# A minibinder on the helical face of peptide chain release factor 2

Peptide chain release factor 2 is a bacterial protein that recognizes stop codons and helps end translation. The target comes from Bacteroidota, and its sequence may represent a single domain.

Target sequence: MDKLEKLEMMDKILREFDDLKNSQTSVLKKISKIEADNINLGVSLLEKKLPDMWSNVDSNLALVTSLEEEFQELRDKFYTDNNIKALQDEANKA

The site is helical. It combines the hydrophobic target residues Leu28, Ala36, Ile39, Pro51 and Trp54 with the charged Lys29, Lys33, Glu35 and Asp37 and the polar Thr25, Ser32 and Asn40.

The starting minibinder has 89 residues: MTPEQRENVELFQKLLDALEKKEPGARAATVAIFDRAVEAAEDAPDPDAEADAELRRRLREAGLSQFVPPVGFVFRAVGKDSWRRYRAQ

Predicted complex (target, then binder):
Amino acid sequence: MDKLEKLEMMDKILREFDDLKNSQTSVLKKISKIEADNINLGVSLLEKKLPDMWSNVDSNLALVTSLEEEFQELRDKFYTDNNIKALQDEANKA
Amino acid sequence: MTPEQRENVELFQKLLDALEKKEPGARAATVAIFDRAVEAAEDAPDPDAEADAELRRRLREAGLSQFVPPVGFVFRAVGKDSWRRYRAQ
Repeated sequence: MDKLEKLEMMDKILREFDDLKNSQTSVLKKISKIEADNINLGVSLLEKKLPDMWSNVDSNLALVTSLEEEFQELRDKFYTDNNIKALQDEANKA
Repeated sequence: MTPEQRENVELFQKLLDALEKKEPGARAATVAIFDRAVEAAEDAPDPDAEADAELRRRLREAGLSQFVPPVGFVFRAVGKDSWRRYRAQ
């Protein structure tokens, strides 16, 4: 895989992390809707299990966010170390 | 207002309505607690931890400890910007 192809794949992965973060946030909102609905229903199973479920998703969202930040730094270092700007400019002239 | 912003405001309204139906006075108490949590978190070194601590303490002081999980979940899921939008209505 050449350097331009590697950078393109890195940028694709960063977009996939954004997608994953949005999905995890949506899951948190859905769990919160169930918690709100259970306030008046009062089912003990849900009261006991939903806090753990929410916490697990929230922890995963934090991991994805942290990993995306670290990967962004790796992508930016790769961009600089391999002079990707020059490679892109040469490719655009062609 | 975007569809997502509308959903978030509606979730806060649903939560507060459910709390009031379960416990008279819980809506007003929770509104005050959300306002304090947003204020406390504004410039805190760890805004999420500060807001969580204030939320839990004030709900307990108000006799609303059973609501700590659902109130905390909604606030963390939709955030203080959504709360500000709800309050502006």

All structures and changes in binding described here are computed, and none has been checked by experiment. Each design is made from, and compared with, the best so far, called the working design. Mutations always belong to the binder, and target residues are identified as such.

## The face of helix 1

The first design carries p.Leu11Ile + p.Leu19Gln in binder helix 1. The starting binder cannot be placed reliably on the target, so neither leucine has known contacts. In the prediction, this mutant looks like a step backward. It adds β-branching at one position and polarity at the other, but its placement is also uncertain, and no contact explains the loss.

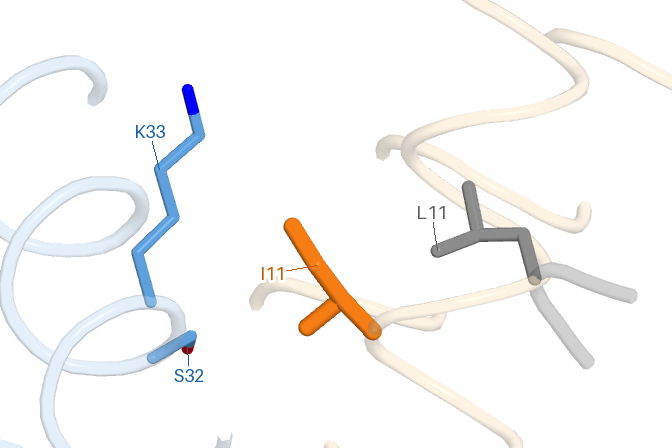
Overlay of p.Leu11Ile near target Ser32 and Lys33, with the old side chain in gray, the new one in orange and target residues in blue. Here and below, any dashes link polar atoms that lie close in one sampled model; the text counts only contacts that most of the models share.

With p.Glu7His + p.Leu11Phe, again at positions without known partners, the modelled complex seems more loosely bound. Introducing two rings yields no dependable binding mode, so the cause remains open. The starting sequence stays the working design.

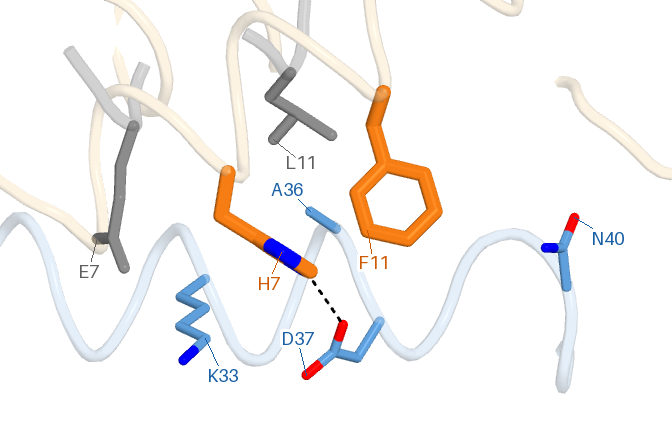
Overlay of p.Glu7His + p.Leu11Phe near target Lys33, Ala36, Asp37 and Asn40.

The mutation p.Ala18Met lengthens a small side chain whose contacts are likewise unknown. The computed result reads as a probable gain in affinity. The binder now takes a defined position, with Met18 against target Ile39. A flexible, nonpolar side chain plausibly covers this hydrophobic surface better than a methyl group can. This becomes the working design.

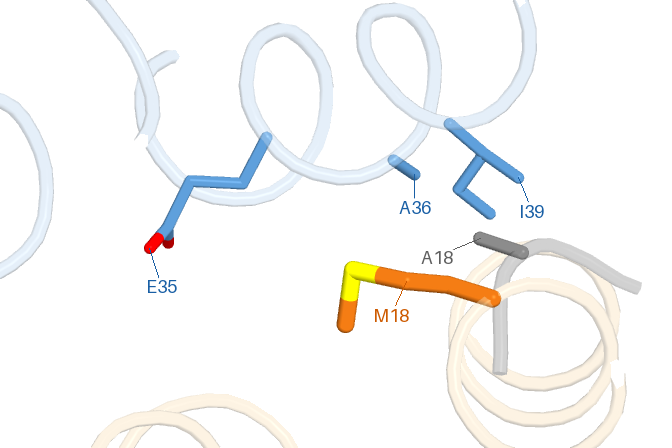
Overlay of p.Ala18Met near target Glu35, Ala36 and Ile39.

## Helices 1 and 4 around target Glu35 and Asp37

In p.Lys14Ile + p.Ala77Val, the outgoing lysine lies against target Ala36 and forms a salt bridge with target Asp37, while the alanine, in helix 4, grazes target Lys29. The binder bearing this pair is predicted to stick far worse than the working design. It can no longer be placed with confidence. Losing the salt bridge, crowding position 77, or both could be responsible.

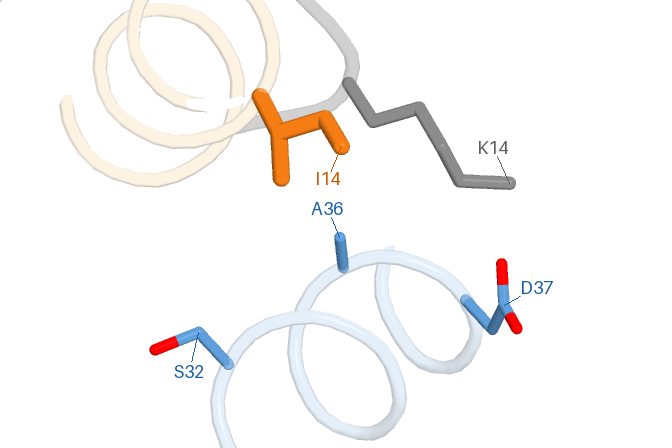
The p.Lys14Ile mutation beside target Ser32, Ala36 and Asp37.

The pair p.Lys14Tyr + p.Phe73His replaces the same lysine and a helix 4 phenylalanine that rests on target Thr25, Leu28 and Trp54. This mutant is expected to bind far more avidly, and it becomes the working design. Tyr14 lies across target Lys33, Ala36 and Asp37, hydrogen bonding to the aspartate. His73 keeps target Trp54 and adds a hydrogen bond to target Glu35.

The binder also shifts. Its backbone at Met18 and Lys22 hydrogen bonds to target Asn40, and its Leu19 meets target Ile39, while its Leu11, Lys21 and Gln66 give up interactions. Better polar pairing probably favors this arrangement, though neither mutation can be credited alone.

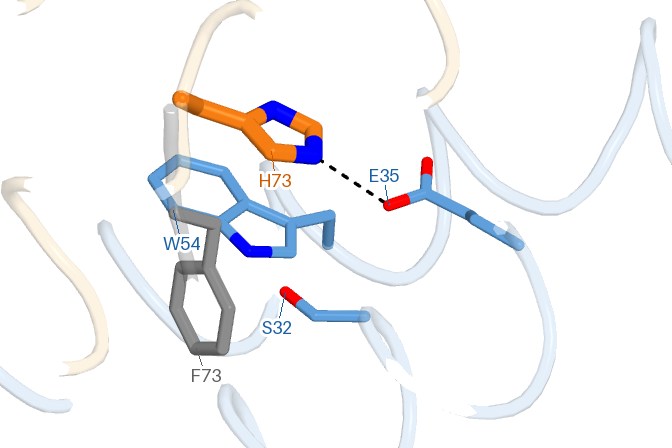
Overlay of p.Phe73His near target Ser32, Glu35 and Trp54.

In p.Met18Thr + p.Arg76Val, the methionine being replaced touches target Ile39 and Asn40, and the arginine leans on target Trp54 and pairs with target Asp58. Computationally, the mutant looks like a wash, and it is not kept. Thr18 preserves both contacts, and Val76 still reaches the tryptophan. The lost salt bridge may therefore be worth little, as is common for exposed ion pairs.

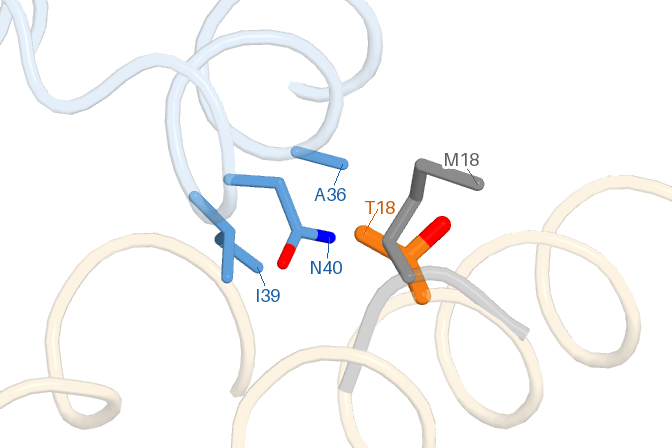
The p.Met18Thr mutation beside target Ala36, Ile39 and Asn40.

The design p.Pro70Phe + p.His73Thr changes a proline seated on target Glu35 and Ile39, together with the histidine bonded to that glutamate. With these mutations, the modelled complex seems more loosely bound. Phe70 keeps the proline's partners. Thr73 still touches target Trp54 but hydrogen bonds to target Ser32 instead. Threonine may be too short to reach the glutamate, although bulk at position 70 could also contribute.

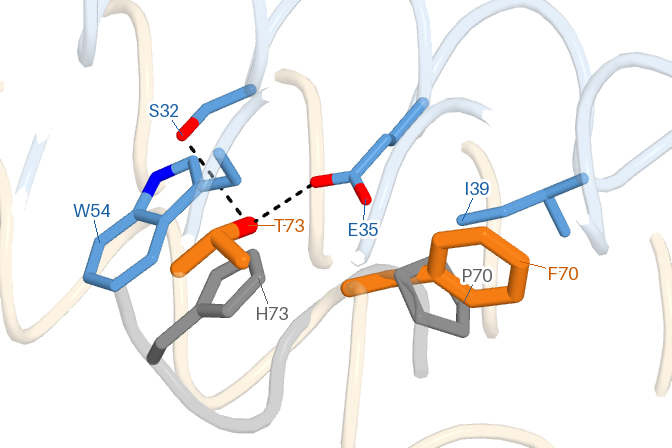
The pair p.Pro70Phe + p.His73Thr with target Ser32, Glu35, Ile39 and Trp54.

In helix 1, p.Tyr14Asp + p.Met18Gln replaces the tyrosine spanning target Lys33, Ala36 and Asp37 and the methionine on target Ile39. The prediction reads as a large loss in affinity. Gln18 retains the methionine's contacts and adds a hydrogen bond to target Asn40, whereas Asp14 finds no lasting partner. Suspicion falls on the aspartate, which is short and could be repelled by target Asp37, but the pair does not isolate it.

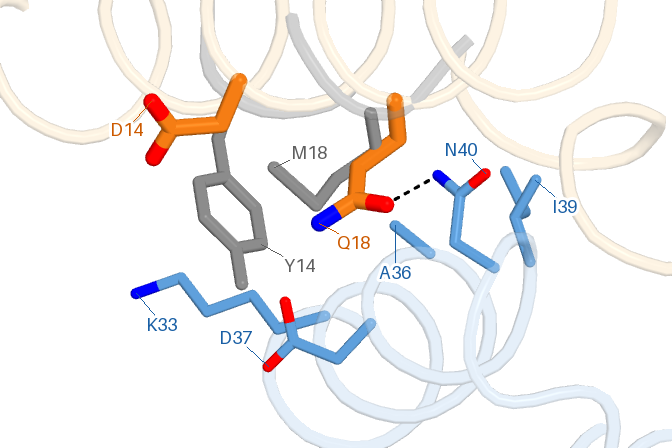
The pair p.Tyr14Asp + p.Met18Gln with target Lys33, Ala36, Asp37, Ile39 and Asn40.

The pair p.Pro70Arg + p.Arg76Asp redistributes charge in helix 4, where the proline meets target Glu35 and Ile39 and the arginine meets target Trp54 and Asp58. The binder bearing it is predicted to stick far worse, and its position becomes uncertain. Since the Val76 design tolerates losing the salt bridge, likelier causes are repulsion between binder Asp76 and target Asp58, or a poor fit for Arg70.

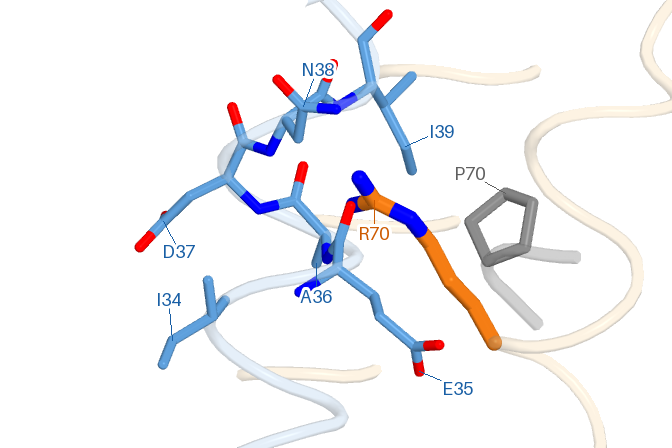
The p.Pro70Arg mutation, superimposed on the earlier complex, with target Ile34 through Ile39.

## Target Lys29, Asn40 and the surface between

In p.Asn8Glu + p.Pro70Leu, an asparagine hydrogen bonded to target Lys29 changes along with the same proline. The mutant is expected to bind about as the working design does, and it is set aside. Glu8 forms a salt bridge with that lysine, and Leu70 adds target Ala36 to the proline's partners. The new interactions may simply be worth about as much as the old.

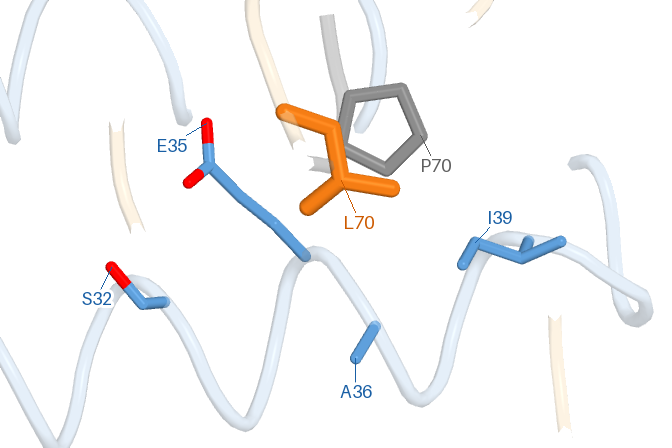
The p.Pro70Leu mutation beside target Ser32, Glu35, Ala36 and Ile39.

The single mutation p.Lys22Leu replaces a residue that rests on target Ile39 and bonds through its backbone to target Asn40. With leucine here, the computed complex seems far more loosely bound. No reliable arrangement remains to explain why. Having a hydrophobic neighbor on the target evidently does not ensure that a position suits leucine.

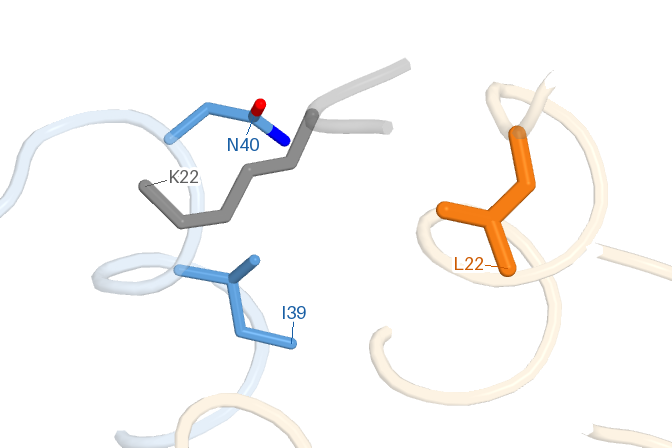
The p.Lys22Leu mutation, superimposed on the earlier complex, with target Ile39 and Asn40.

The pair p.His73Tyr + p.Ala77Pro alters the histidine contacting target Glu35 and Trp54 and the alanine now nestled against target Leu28 and Lys29. In the prediction, this mutant looks like a long step backward, with no trustworthy placement. Proline lacks a backbone amide hydrogen and may distort helix 4, while tyrosine may be too large for the histidine's niche.

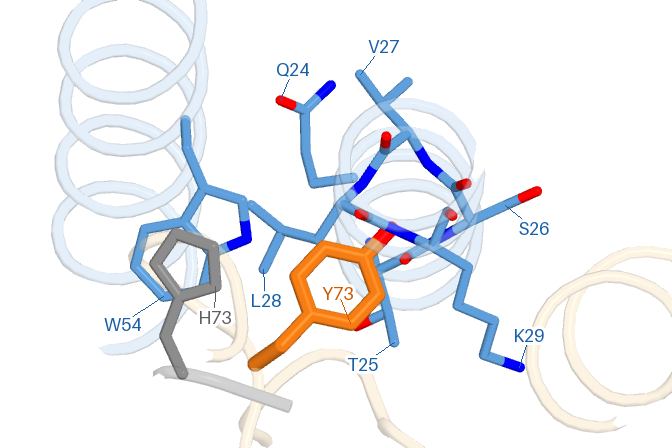
The p.His73Tyr mutation, superimposed on the earlier complex, with target Gln24 through Lys29 and Trp54.

The design p.Tyr14Ala + p.His73Phe exchanges the side chains that hydrogen bond to target Asp37 and Glu35. The computed result reads as a large drop in affinity. Ala14 only brushes target Ala36, and Phe73 returns to target Thr25, Leu28 and Trp54. The binder shifts, gaining some contacts but losing its backbone bonds to target Asn40. This suggests that positions 14 and 73, singly or together, set how the binder sits.

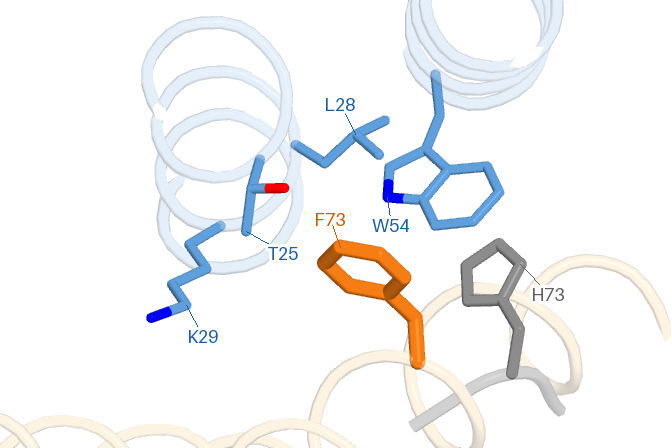
Overlay of p.His73Phe near target Thr25, Leu28, Lys29 and Trp54.

On its own, p.Tyr14Gln substitutes an amide for the ring lying over target Lys33, Ala36 and Asp37. The binder bearing it is predicted to stick about as well as the working design. Gln14 touches target Lys33 and keeps the hydrogen bond to target Asp37, while binder Met18 settles against target Asn40. Reach and hydrogen bonding thus seem more important here than aromaticity. The working design retains Tyr14.

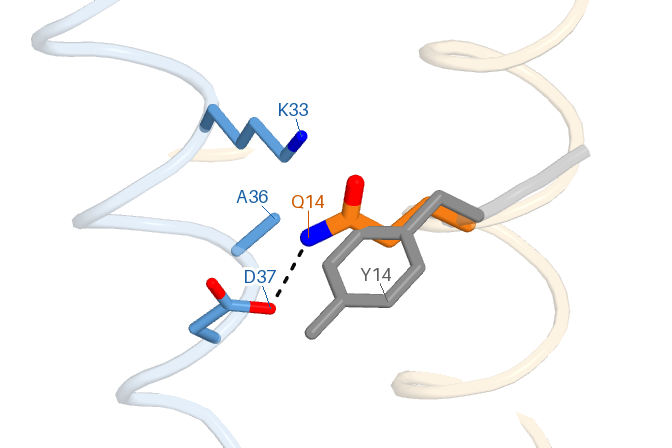
The p.Tyr14Gln mutation beside target Lys33, Ala36 and Asp37.

## The rim of the interface

Both residues changed in p.Glu4Gln + p.Asn8Tyr engage target Lys29, the glutamate by a salt bridge and the asparagine by a hydrogen bond. The mutant is expected to bind far less avidly. Gln4 makes no persistent contact, and Tyr8 lies against the lysine without bonding to it. Together with the tolerated Glu8 design, this suggests that the lysine's charged tip needs polar partners.

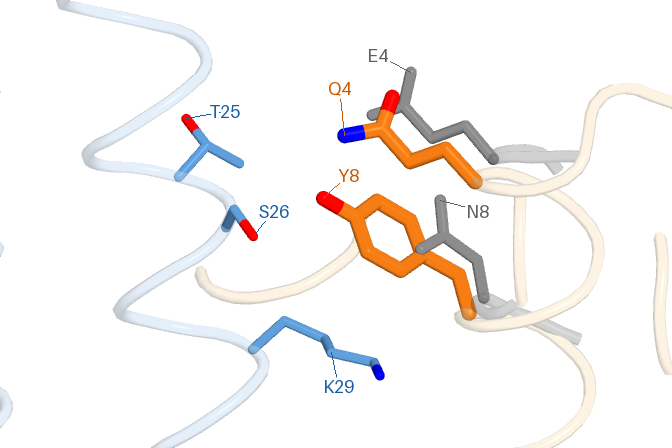
The pair p.Glu4Gln + p.Asn8Tyr with target Thr25, Ser26 and Lys29.

The pair p.Leu19Val + p.Lys22Ala shortens two side chains that contact target Ile39. As modelled, the mutant looks like an even trade, and it is not adopted. Val19 just skims the isoleucine, and Ala22 keeps only the backbone bond to target Asn40. The lysine side chain appears dispensable, so the Leu22 result probably reflects something that leucine introduces.

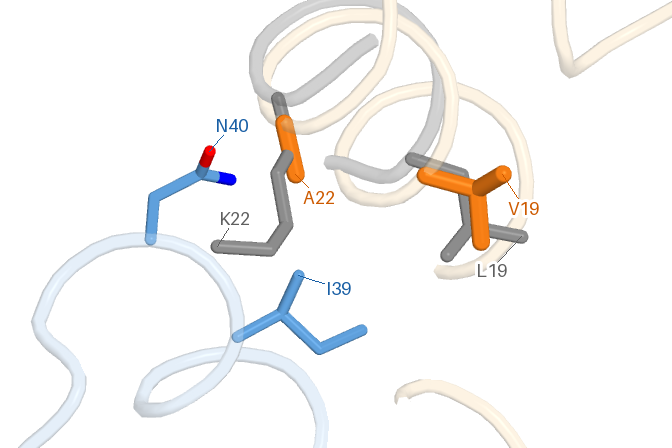
The pair p.Leu19Val + p.Lys22Ala with target Ile39 and Asn40.

In p.Glu54Ile + p.Pro69Asp, the outgoing glutamate of helix 3 has no stable target partner, and the helix 4 proline lightly touches target Glu35. With this pair, the modelled complex seems more tightly bound, and both mutations are kept. Asp69 rests against target Pro51, while Ile54 makes no lasting contact. Binder Glu7 gains a salt bridge to target Lys29, and binder Met18 reaches target Ala36. Meanwhile, binder Leu19 leaves target Ile39, and binder Arg76 loses its salt bridge. A small readjustment may underlie the gain, but the contacts do not show which mutation drives it.

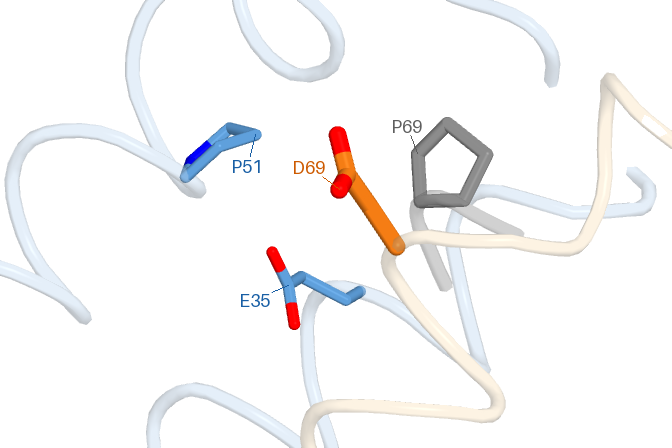
The p.Pro69Asp mutation beside target Glu35 and Pro51.

## The interface as a whole

The best design carries p.Lys14Tyr + p.Ala18Met + p.Glu54Ile + p.Pro69Asp + p.Phe73His. Its interface is modelled with confidence, and it is predicted to bind far better than the starting binder.

Final sequence: MTPEQRENVELFQYLLDMLEKKEPGARAATVAIFDRAVEAAEDAPDPDAEADAILRRRLREAGLSQFVDPVGHVFRAVGKDSWRRYRAQ

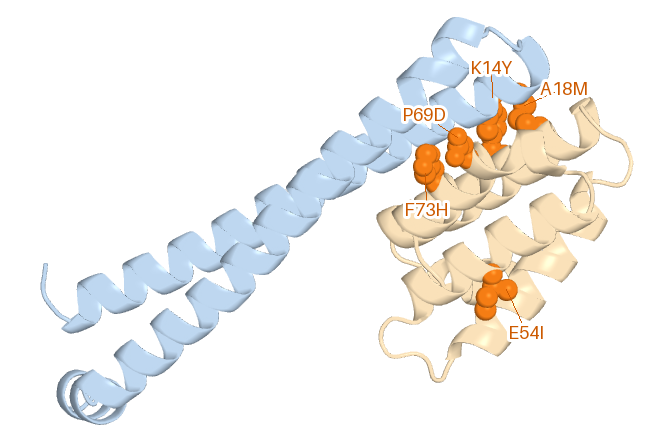
The final complex, with the target in pale blue, the binder in pale orange and side chains that differ from the start as orange spheres.

The predictions favor an interface carried by binder helices 1 and 4. In helix 1, they favor acidic or hydrogen-bonding residues at positions 4, 7 and 8 around target Lys29, and a long hydrogen bond donor at 14, tyrosine or glutamine, for target Asp37. Position 18 should reach target Ile39, as methionine or threonine does, while the nearby backbone engages target Asn40. In helix 4, they favor histidine at 73, serving both target Glu35 and Trp54, and a small alanine at 77. Positions 19, 70 and 76 accept some aliphatic substitutions.

Leucine at 22 is disfavored on its own. Paired mutations, with less certain blame, argue against short or purely hydrophobic residues at 14, phenylalanine or arginine at 70, replacing His73, an acid at 76, valine or proline at 77, and depriving target Lys29 of its polar partners.